# Fitting a helical minibinder to a MarR family regulator

An arginine on a loop of the target, a MarR family bacterial regulatory protein from Eubacteriales, was the most distinctive residue of this site. The starting design, an 83-residue minibinder, met it with both backbone and side chains. All structures and binding effects described here came from computation rather than experiment.

Target: MKNKEKMENQPQSKTECAIAAYNSLWKEQNEIYSAAARSFGLSDSAMWILYFLRLNNGTCQQKELASSLSQPKQTTNSAVKQLERGGYVTLKCGSDRRCRLVELTPKGSGLAVSTSDHVIAAERETWGDFTEEEQDSLIELLSKYNKRLKTRMEEKNEK

Starting design: PDFENFDPNDPESVFALEDLATDLWMYYLERIGGPEGAEARRKVRELNEILNLFFEYPETDDDELAERYASEGKRLLRRFVYQ

Computed backbone of the complex, before any changes:
Amino acid sequence: MKNKEKMENQPQSKTECAIAAYNSLWKEQNEIYSAAARSFGLSDSAMWILYFLRLNNGTCQQKELASSLSQPKQTTNSAVKQLERGGYVTLKCGSDRRCRLVELTPKGSGLAVSTSDHVIAAERETWGDFTEEEQDSLIELLSKYNKRLKTRMEEKNEK
Amino acid sequence: PDFENFDPNDPESVFALEDLATDLWMYYLERIGGPEGAEARRKVRELNEILNLFFEYPETDDDELAERYASEGKRLLRRFVYQ
Repeated sequence: MKNKEKMENQPQSKTECAIAAYNSLWKEQNEIYSAAARSFGLSDSAMWILYFLRLNNGTCQQKELASSLSQPKQTTNSAVKQLERGGYVTLKCGSDRRCRLVELTPKGSGLAVSTSDHVIAAERETWGDFTEEEQDSLIELLSKYNKRLKTRMEEKNEK
Repeated sequence: PDFENFDPNDPESVFALEDLATDLWMYYLERIGGPEGAEARRKVRELNEILNLFFEYPETDDDELAERYASEGKRLLRRFVYQ
């Protein structure tokens, strides 16, 4: 009886609170970006394809786009084909690497100006509100988190 | 698309078949919510397997293995189209 009441009143651990807070922040960030894509009338994939093409001077390998978006290749490739159909990108075959290049057209660059370039600008302004020390600390902590989590997940998948 | 003149050593030949598979994938994906949704979902699963083979082609450094991925993708796609 006595031990039952003690256990029922036990607060969450600090670690459990941190996990919940981190998960909530991750979800909030994803919704910020998805809301931007919706406001532009773009799919999430289309917005990110334009984003990465703009950061890479208008040209990326198609396989690198899929990797950068952390989405299934089918989803990325279908979004690339839709942009191509709209005249926003062209696809070129690279003969010496069995790769396909995705390149912005002038029409695609014009679309990016009114869409993904706003995301890039907002990110620059947001990071600019941080000191260099704060930027470095945030990157270091997230890198540590990802490295440790990757190790733990790989240990679970060992034969 | 030209299954009979397919050349796995020609990236344009391979990408033409990947594009066909992608178009079919998009077609059936749009129909999952419709009256033949169960069949559409089965078709999407088959096309996912086919597309995964084509996706290995640019990822593989071994030319012989890359050609085998593309040739198997072609074989399965042809079967899918002509059932």

That arginine was Arg98. Beside it lay the target's strand residues Cys93 and Arg100, and the site continued along a polar helical face from Lys73 to Arg85. The binder's first two helices covered this surface, while the following loop and third helix approached Arg98. Each variant was made from the best design so far, the incumbent, and compared with it.

## The second helix and the loop beyond it

In comparison to the incumbent, the binder carrying F55Y showed no real change in predicted affinity. The binder's Phe55 had rested against the target's Lys73 and Gln74, and tyrosine did the same. Elsewhere, binder Asp63 gained a salt bridge to target Arg97, while binder Phe15 and Glu18 lost their contacts with Cys99 and Asn77. Phenylalanine stayed.

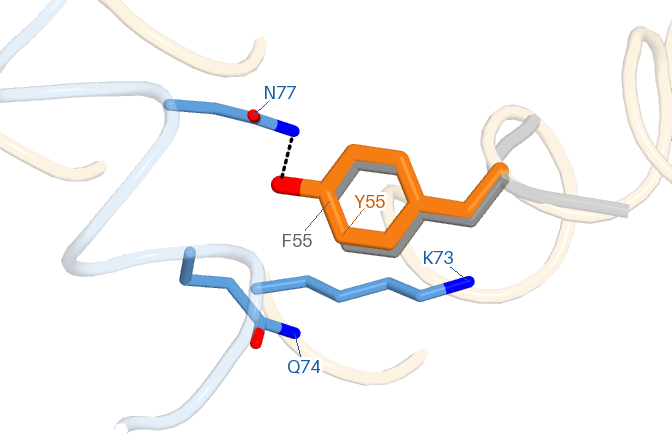
F55Y beside the target's Lys73, Gln74 and Asn77, with the old side chain gray, the new one orange and target residues blue. Dashes in these pictures mark polar contacts in a single prediction; only those that persist from model to model count as bonds in the text.

Y57W against the incumbent was a tie in modelled binding, and was not kept. Like the binder's Tyr57, tryptophan lay against target Arg98 and held it through a backbone hydrogen bond, and neighbouring Pro58 now touched the arginine too. A backbone bond needs no particular ring, which may be why either served.

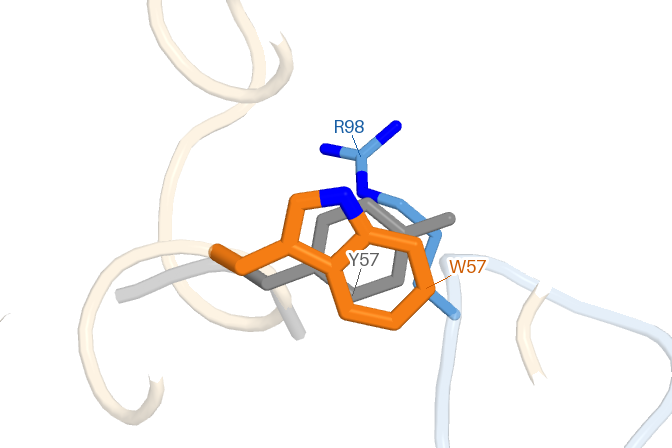
Y57W beside the target's Arg98.

For D61V, predicted binding was sharply down. Asp61, in the binder's loop, had only grazed target Arg98, yet the variant could not be placed reliably on the target. So faint a contact does not explain the loss. The aspartate may have shaped the loop or contributed useful charge near the arginine.

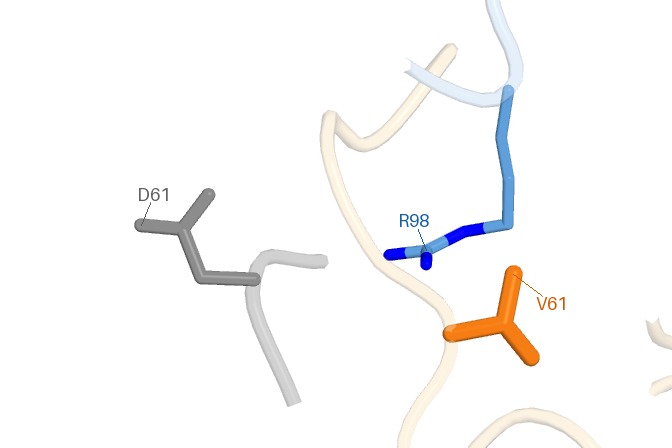
D61V near the target's Arg98, with the variant laid onto the earlier design's pose.

The N48L/F55L/D61A variant performed worse than the incumbent in the model, with no dependable binding geometry. It removed the binder's Asn48 hydrogen bond to target Gln74, the ring against Lys73 and Gln74, and the loop aspartate. Any of these could have mattered, and the starting design remained the incumbent.

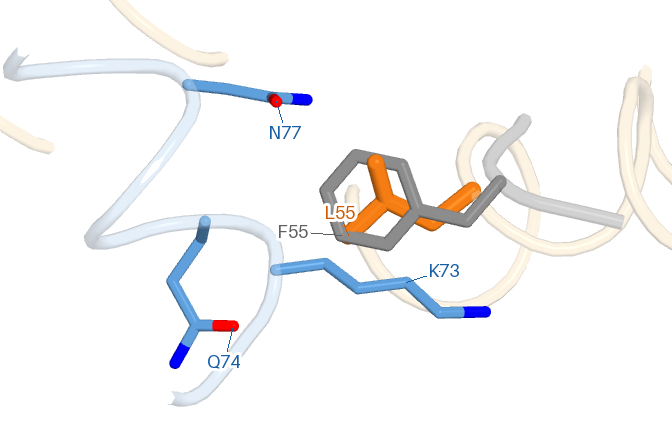
F55L, one mutation of this variant, beside the target's Lys73, Gln74 and Asn77.

## The first helix and the rim around Arg98

Where E18Q was made, predicted affinity climbed, and this variant became the incumbent. Glutamine, in the binder's first helix, kept the glutamate's hydrogen bond to target Asn77. Binder Phe55 gained contact with Asn77, while binder Asp23 lost its salt bridge to Lys81. An amide can both donate and accept hydrogen bonds, which may suit an asparagine partner, though the contacts did not clearly account for the gain.

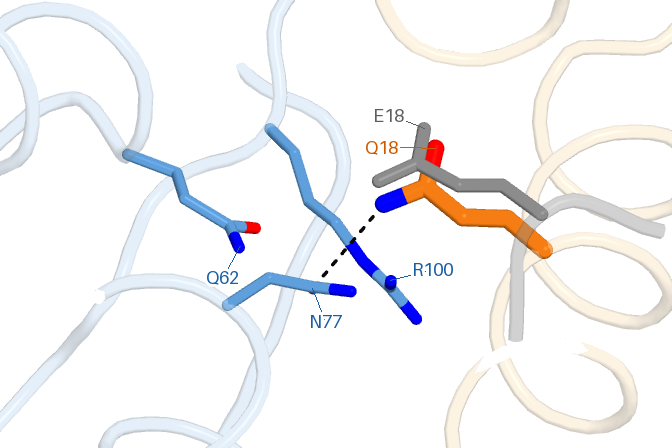
E18Q with the target's Gln62, Asn77 and Arg100.

The model suggested that P11Q/E59Y/A66G left affinity far lower than before, and it found no convincing arrangement of the complex. The binder's Pro11 had leaned on target Arg97 and Arg98, Glu59 had touched Lys63 and paired with Lys73, and Ala66 had sat against Arg98. Losing a salt bridge and putting flexible glycine in a helix were both plausible costs, but they could not be separated.

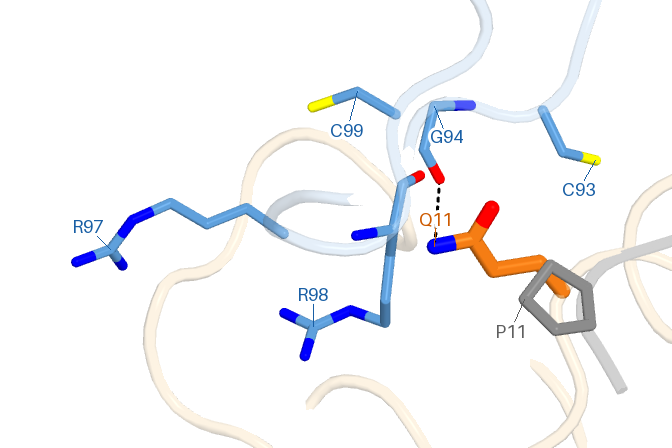
P11Q, one mutation of this variant, near the target's Cys93, Arg97 and Arg98.

Relative to the incumbent, the binder carrying A66M showed a large loss of predicted affinity. Alanine in the binder's third helix had offered target Arg98 just a methyl group, and with methionine the placement of the whole binder became uncertain. The likeliest reading is that there was little room beside the arginine.

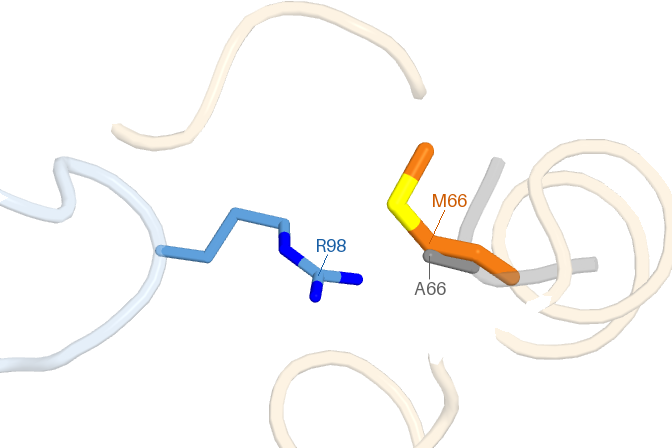
A66M beside the target's Arg98.

## The target's helical face and the patch at Cys93

Between T22I and the incumbent, the computed advantage went to the incumbent. The binder's Thr22 had hydrogen-bonded to target Asn77 while lying against Lys81. Isoleucine touched Asn77, Ser78 and Lys81 but had no hydroxyl to offer. On this polar surface, broader contact apparently did not repay the lost bond.

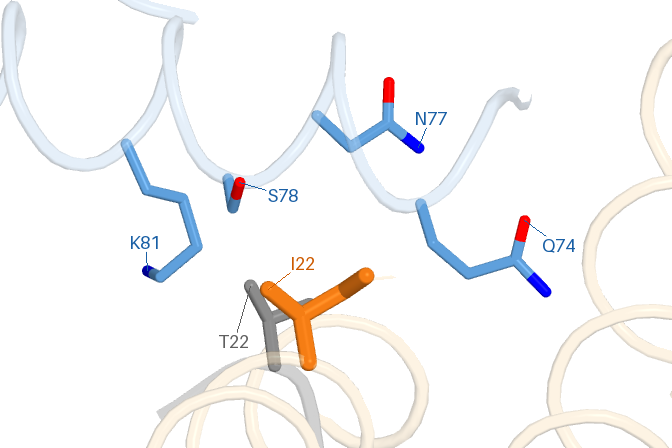
T22I among the target's Gln74, Asn77, Ser78 and Lys81.

For F55Y, now on the E18Q background, predicted binding was down. Tyrosine kept the ring's contacts with target Lys73, Gln74 and Asn77 and added a hydrogen bond to Asn77. Binder Asn52 gained a bond to Gln74, but binder Thr22 lost its own to Asn77. The two hydroxyls may have competed for the asparagine, a cost that need not have arisen in the starting design, where Thr22 made no such bond.

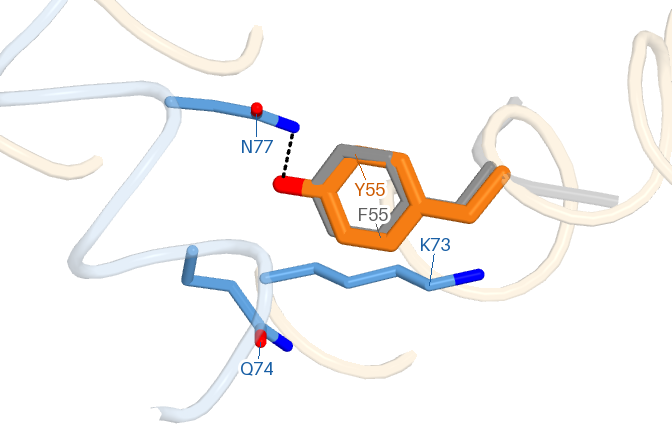
F55Y on the E18Q background, with the target's Lys73, Gln74 and Asn77.

The P11N variant was predicted to perform worse than the incumbent. The binder's proline had rested on target Arg97 and Arg98. Asparagine touched Cys93 and Arg97 instead and hydrogen-bonded to the backbone of Gly94 and Ser95, while binder Thr22 again lost its bond to Asn77. Proline's rigidity near the start of the helix may have been worth more than the new bonds.

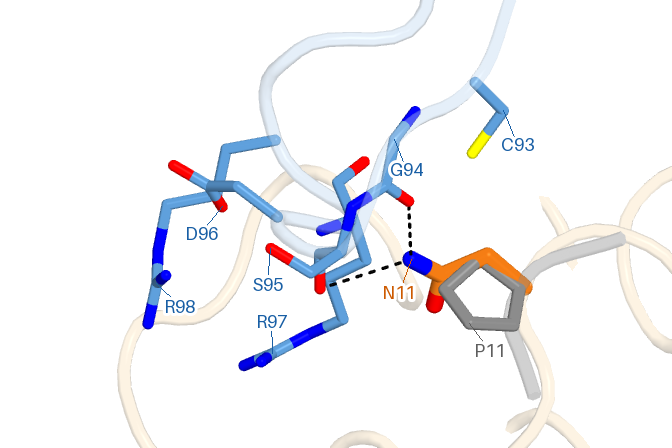
P11N beside the target's segment from Cys93 to Arg98.

With W25Y, modelled affinity rose, and the mutation was carried forward. The binder's Trp25 had covered target Gln74 and Ser78. Tyrosine held only Gln74, while neighbouring Met26 gained contact with target Lys81. Perhaps the smaller ring let the binder's first helix settle better against the polar face.

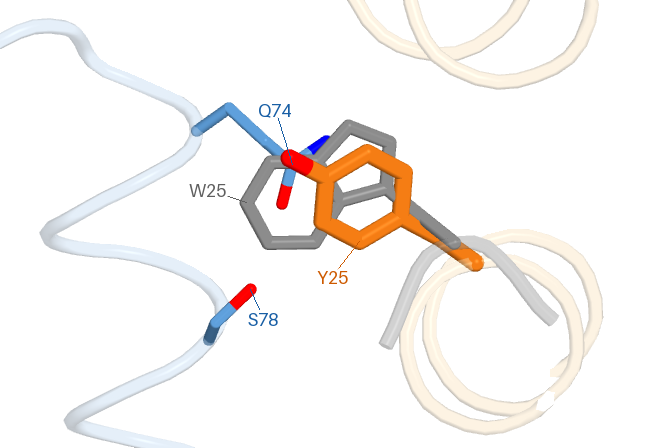
W25Y with the target's Gln74 and Ser78.

The model put affinity after E12M far lower than before. Methionine touched target Cys93 just as the binder's Glu12 had, but binder Phe15 lost Cys93, and both Thr22 and Met26 lost target Lys81. New contacts from binder Thr22 to Asn77 and Asn48 to Gln74 evidently did not compensate. The helix may have shifted, or the acid may have mattered near the target's arginines.

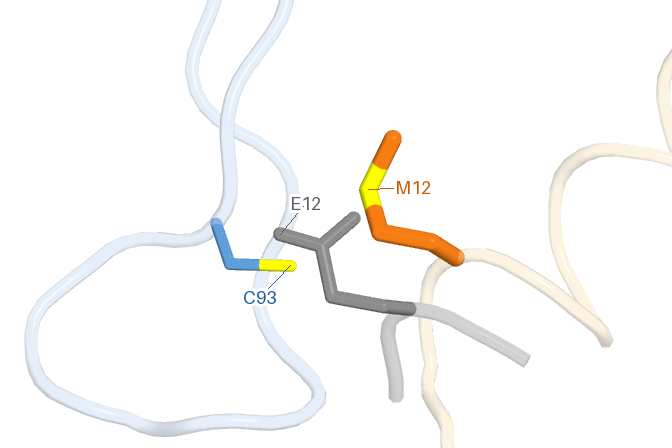
E12M beside the target's Cys93.

Compared with the incumbent, the binder carrying M26I/E36G/P58A showed a gain in predicted affinity and took its place. The binder's Ile26 kept methionine's contacts with target Ser78, Lys81 and Gln82 but not Arg85. Loop position 36 had no steady target contact before or after. Ala58 merely brushed Lys63 and Arg98, giving up proline's backbone bond to Lys63.

Binder Pro11 also moved from Arg98 to Arg97, Glu12 eased off Cys93, and Glu59 lost Lys63. These changes did not explain the gain, and no single mutation could be credited.

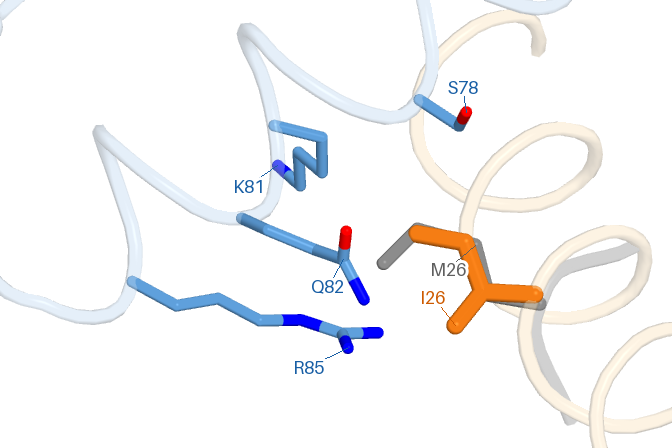
M26I, one mutation of this variant, with the target's Ser78, Lys81, Gln82 and Arg85.

## The polar contacts around Asn77

Q18W/D23Y/N48H against the incumbent gave the incumbent a large computed advantage. The binder's Gln18 by now only skimmed target Asn77 and Arg100, and tryptophan did no more. His48 touched Gln74 as asparagine had. Tyr23 gave up aspartate's salt bridge to Arg85, and binder Ile26 lost Lys81. The missing charge pair was a natural suspect, but was not tested alone.

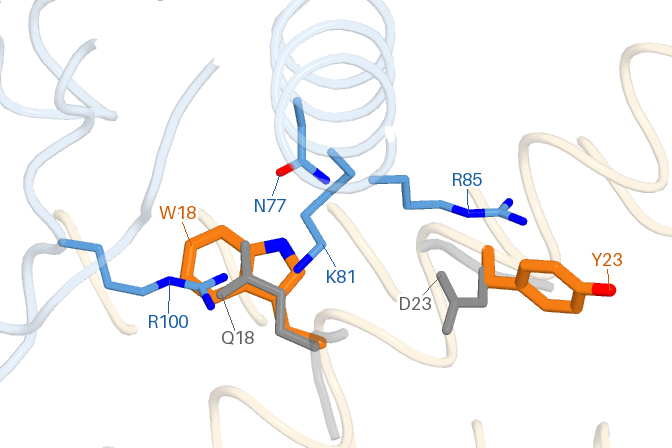
Q18W and D23Y near the target's Asn77, Lys81, Arg85 and Arg100.

For Q18N, predicted binding was steeply down. One methylene shorter, the binder's side chain lost even its light touch on target Asn77 and Arg100. The Thr22 hydrogen bond to Asn77 and the Glu59 salt bridge to Lys73 went too. Glutamate and glutamine share a longer reach and favor helices more than asparagine does, so either property could have mattered.

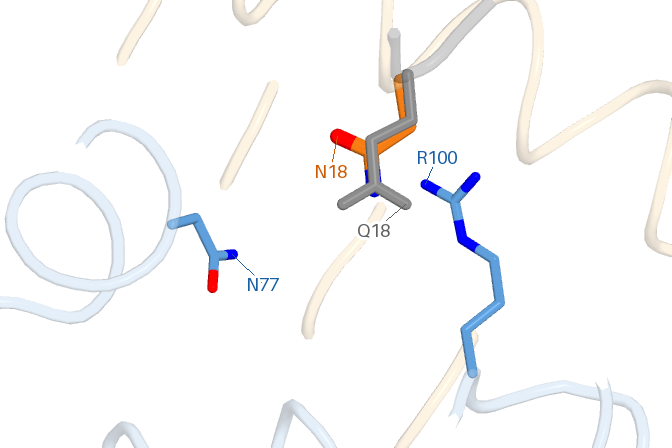
Q18N near the target's Asn77 and Arg100.

The E12I/F55L/A66L variant performed far worse than the incumbent in the model, which could not settle on a complex. It replaced the binder's acid near target Cys93, its ring over Lys73, Gln74 and Asn77, and its alanine against Arg98. The result agreed with the single mutations at positions 12 and 66, without showing which change was responsible.

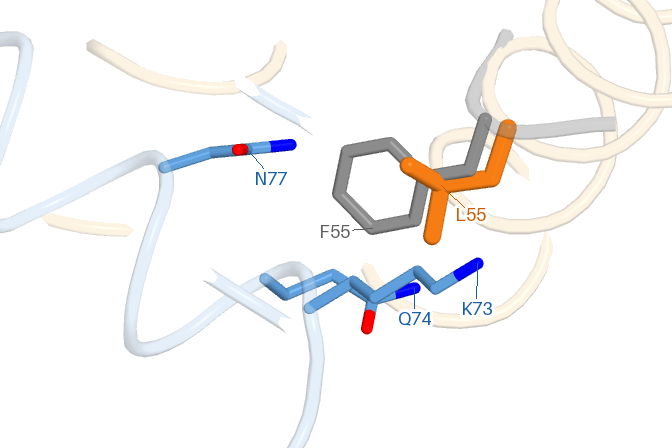
F55L, one mutation of this variant, beside the target's Lys73, Gln74 and Asn77.

## The interface as a whole

The best design carried E18Q/W25Y/M26I/E36G/P58A. It was predicted to bind far better than the start, with a confidently modelled interface.

Final design: PDFENFDPNDPESVFALQDLATDLYIYYLERIGGPGGAEARRKVRELNEILNLFFEYAETDDDELAERYASEGKRLLRRFVYQ

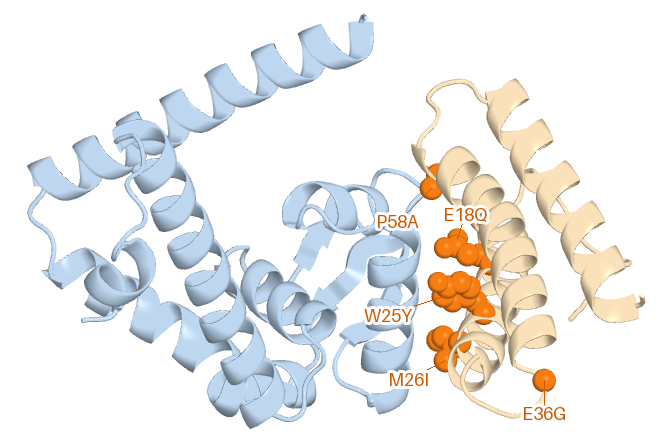
The final complex, with the target pale blue, the binder pale orange and side chains that differ from the start as orange spheres.

The predictions favored a close enclosure for the target's Arg98: backbone hydrogen bonds from binder positions 57 and 60, an aromatic ring at 57, a salt bridge from Asp63 and a small alanine at 66. Nearby, binder Pro11 rested on Arg97, and Phe15 lay across Cys93, Arg98 and Arg100. Binder acids answered the other positive charges, Asp19 pairing with Lys81 and Arg100, Asp23 with Arg85, and Glu59 with Lys73.

Along the target's helical face, the predictions favored the binder's threonine hydroxyl at 22 for Asn77, glutamine at 18, tyrosine at 25 and phenylalanine at 55. Ile26 covered Ser78, Lys81 and Gln82, while Asn48 and Asn52 met Gln74. The predictions argued against bulk at binder position 66, a shorter amide at 18, asparagine for Pro11, and hydrophobic replacements for Glu12, Thr22 or Asp61, even where the original residue seemed to touch very little.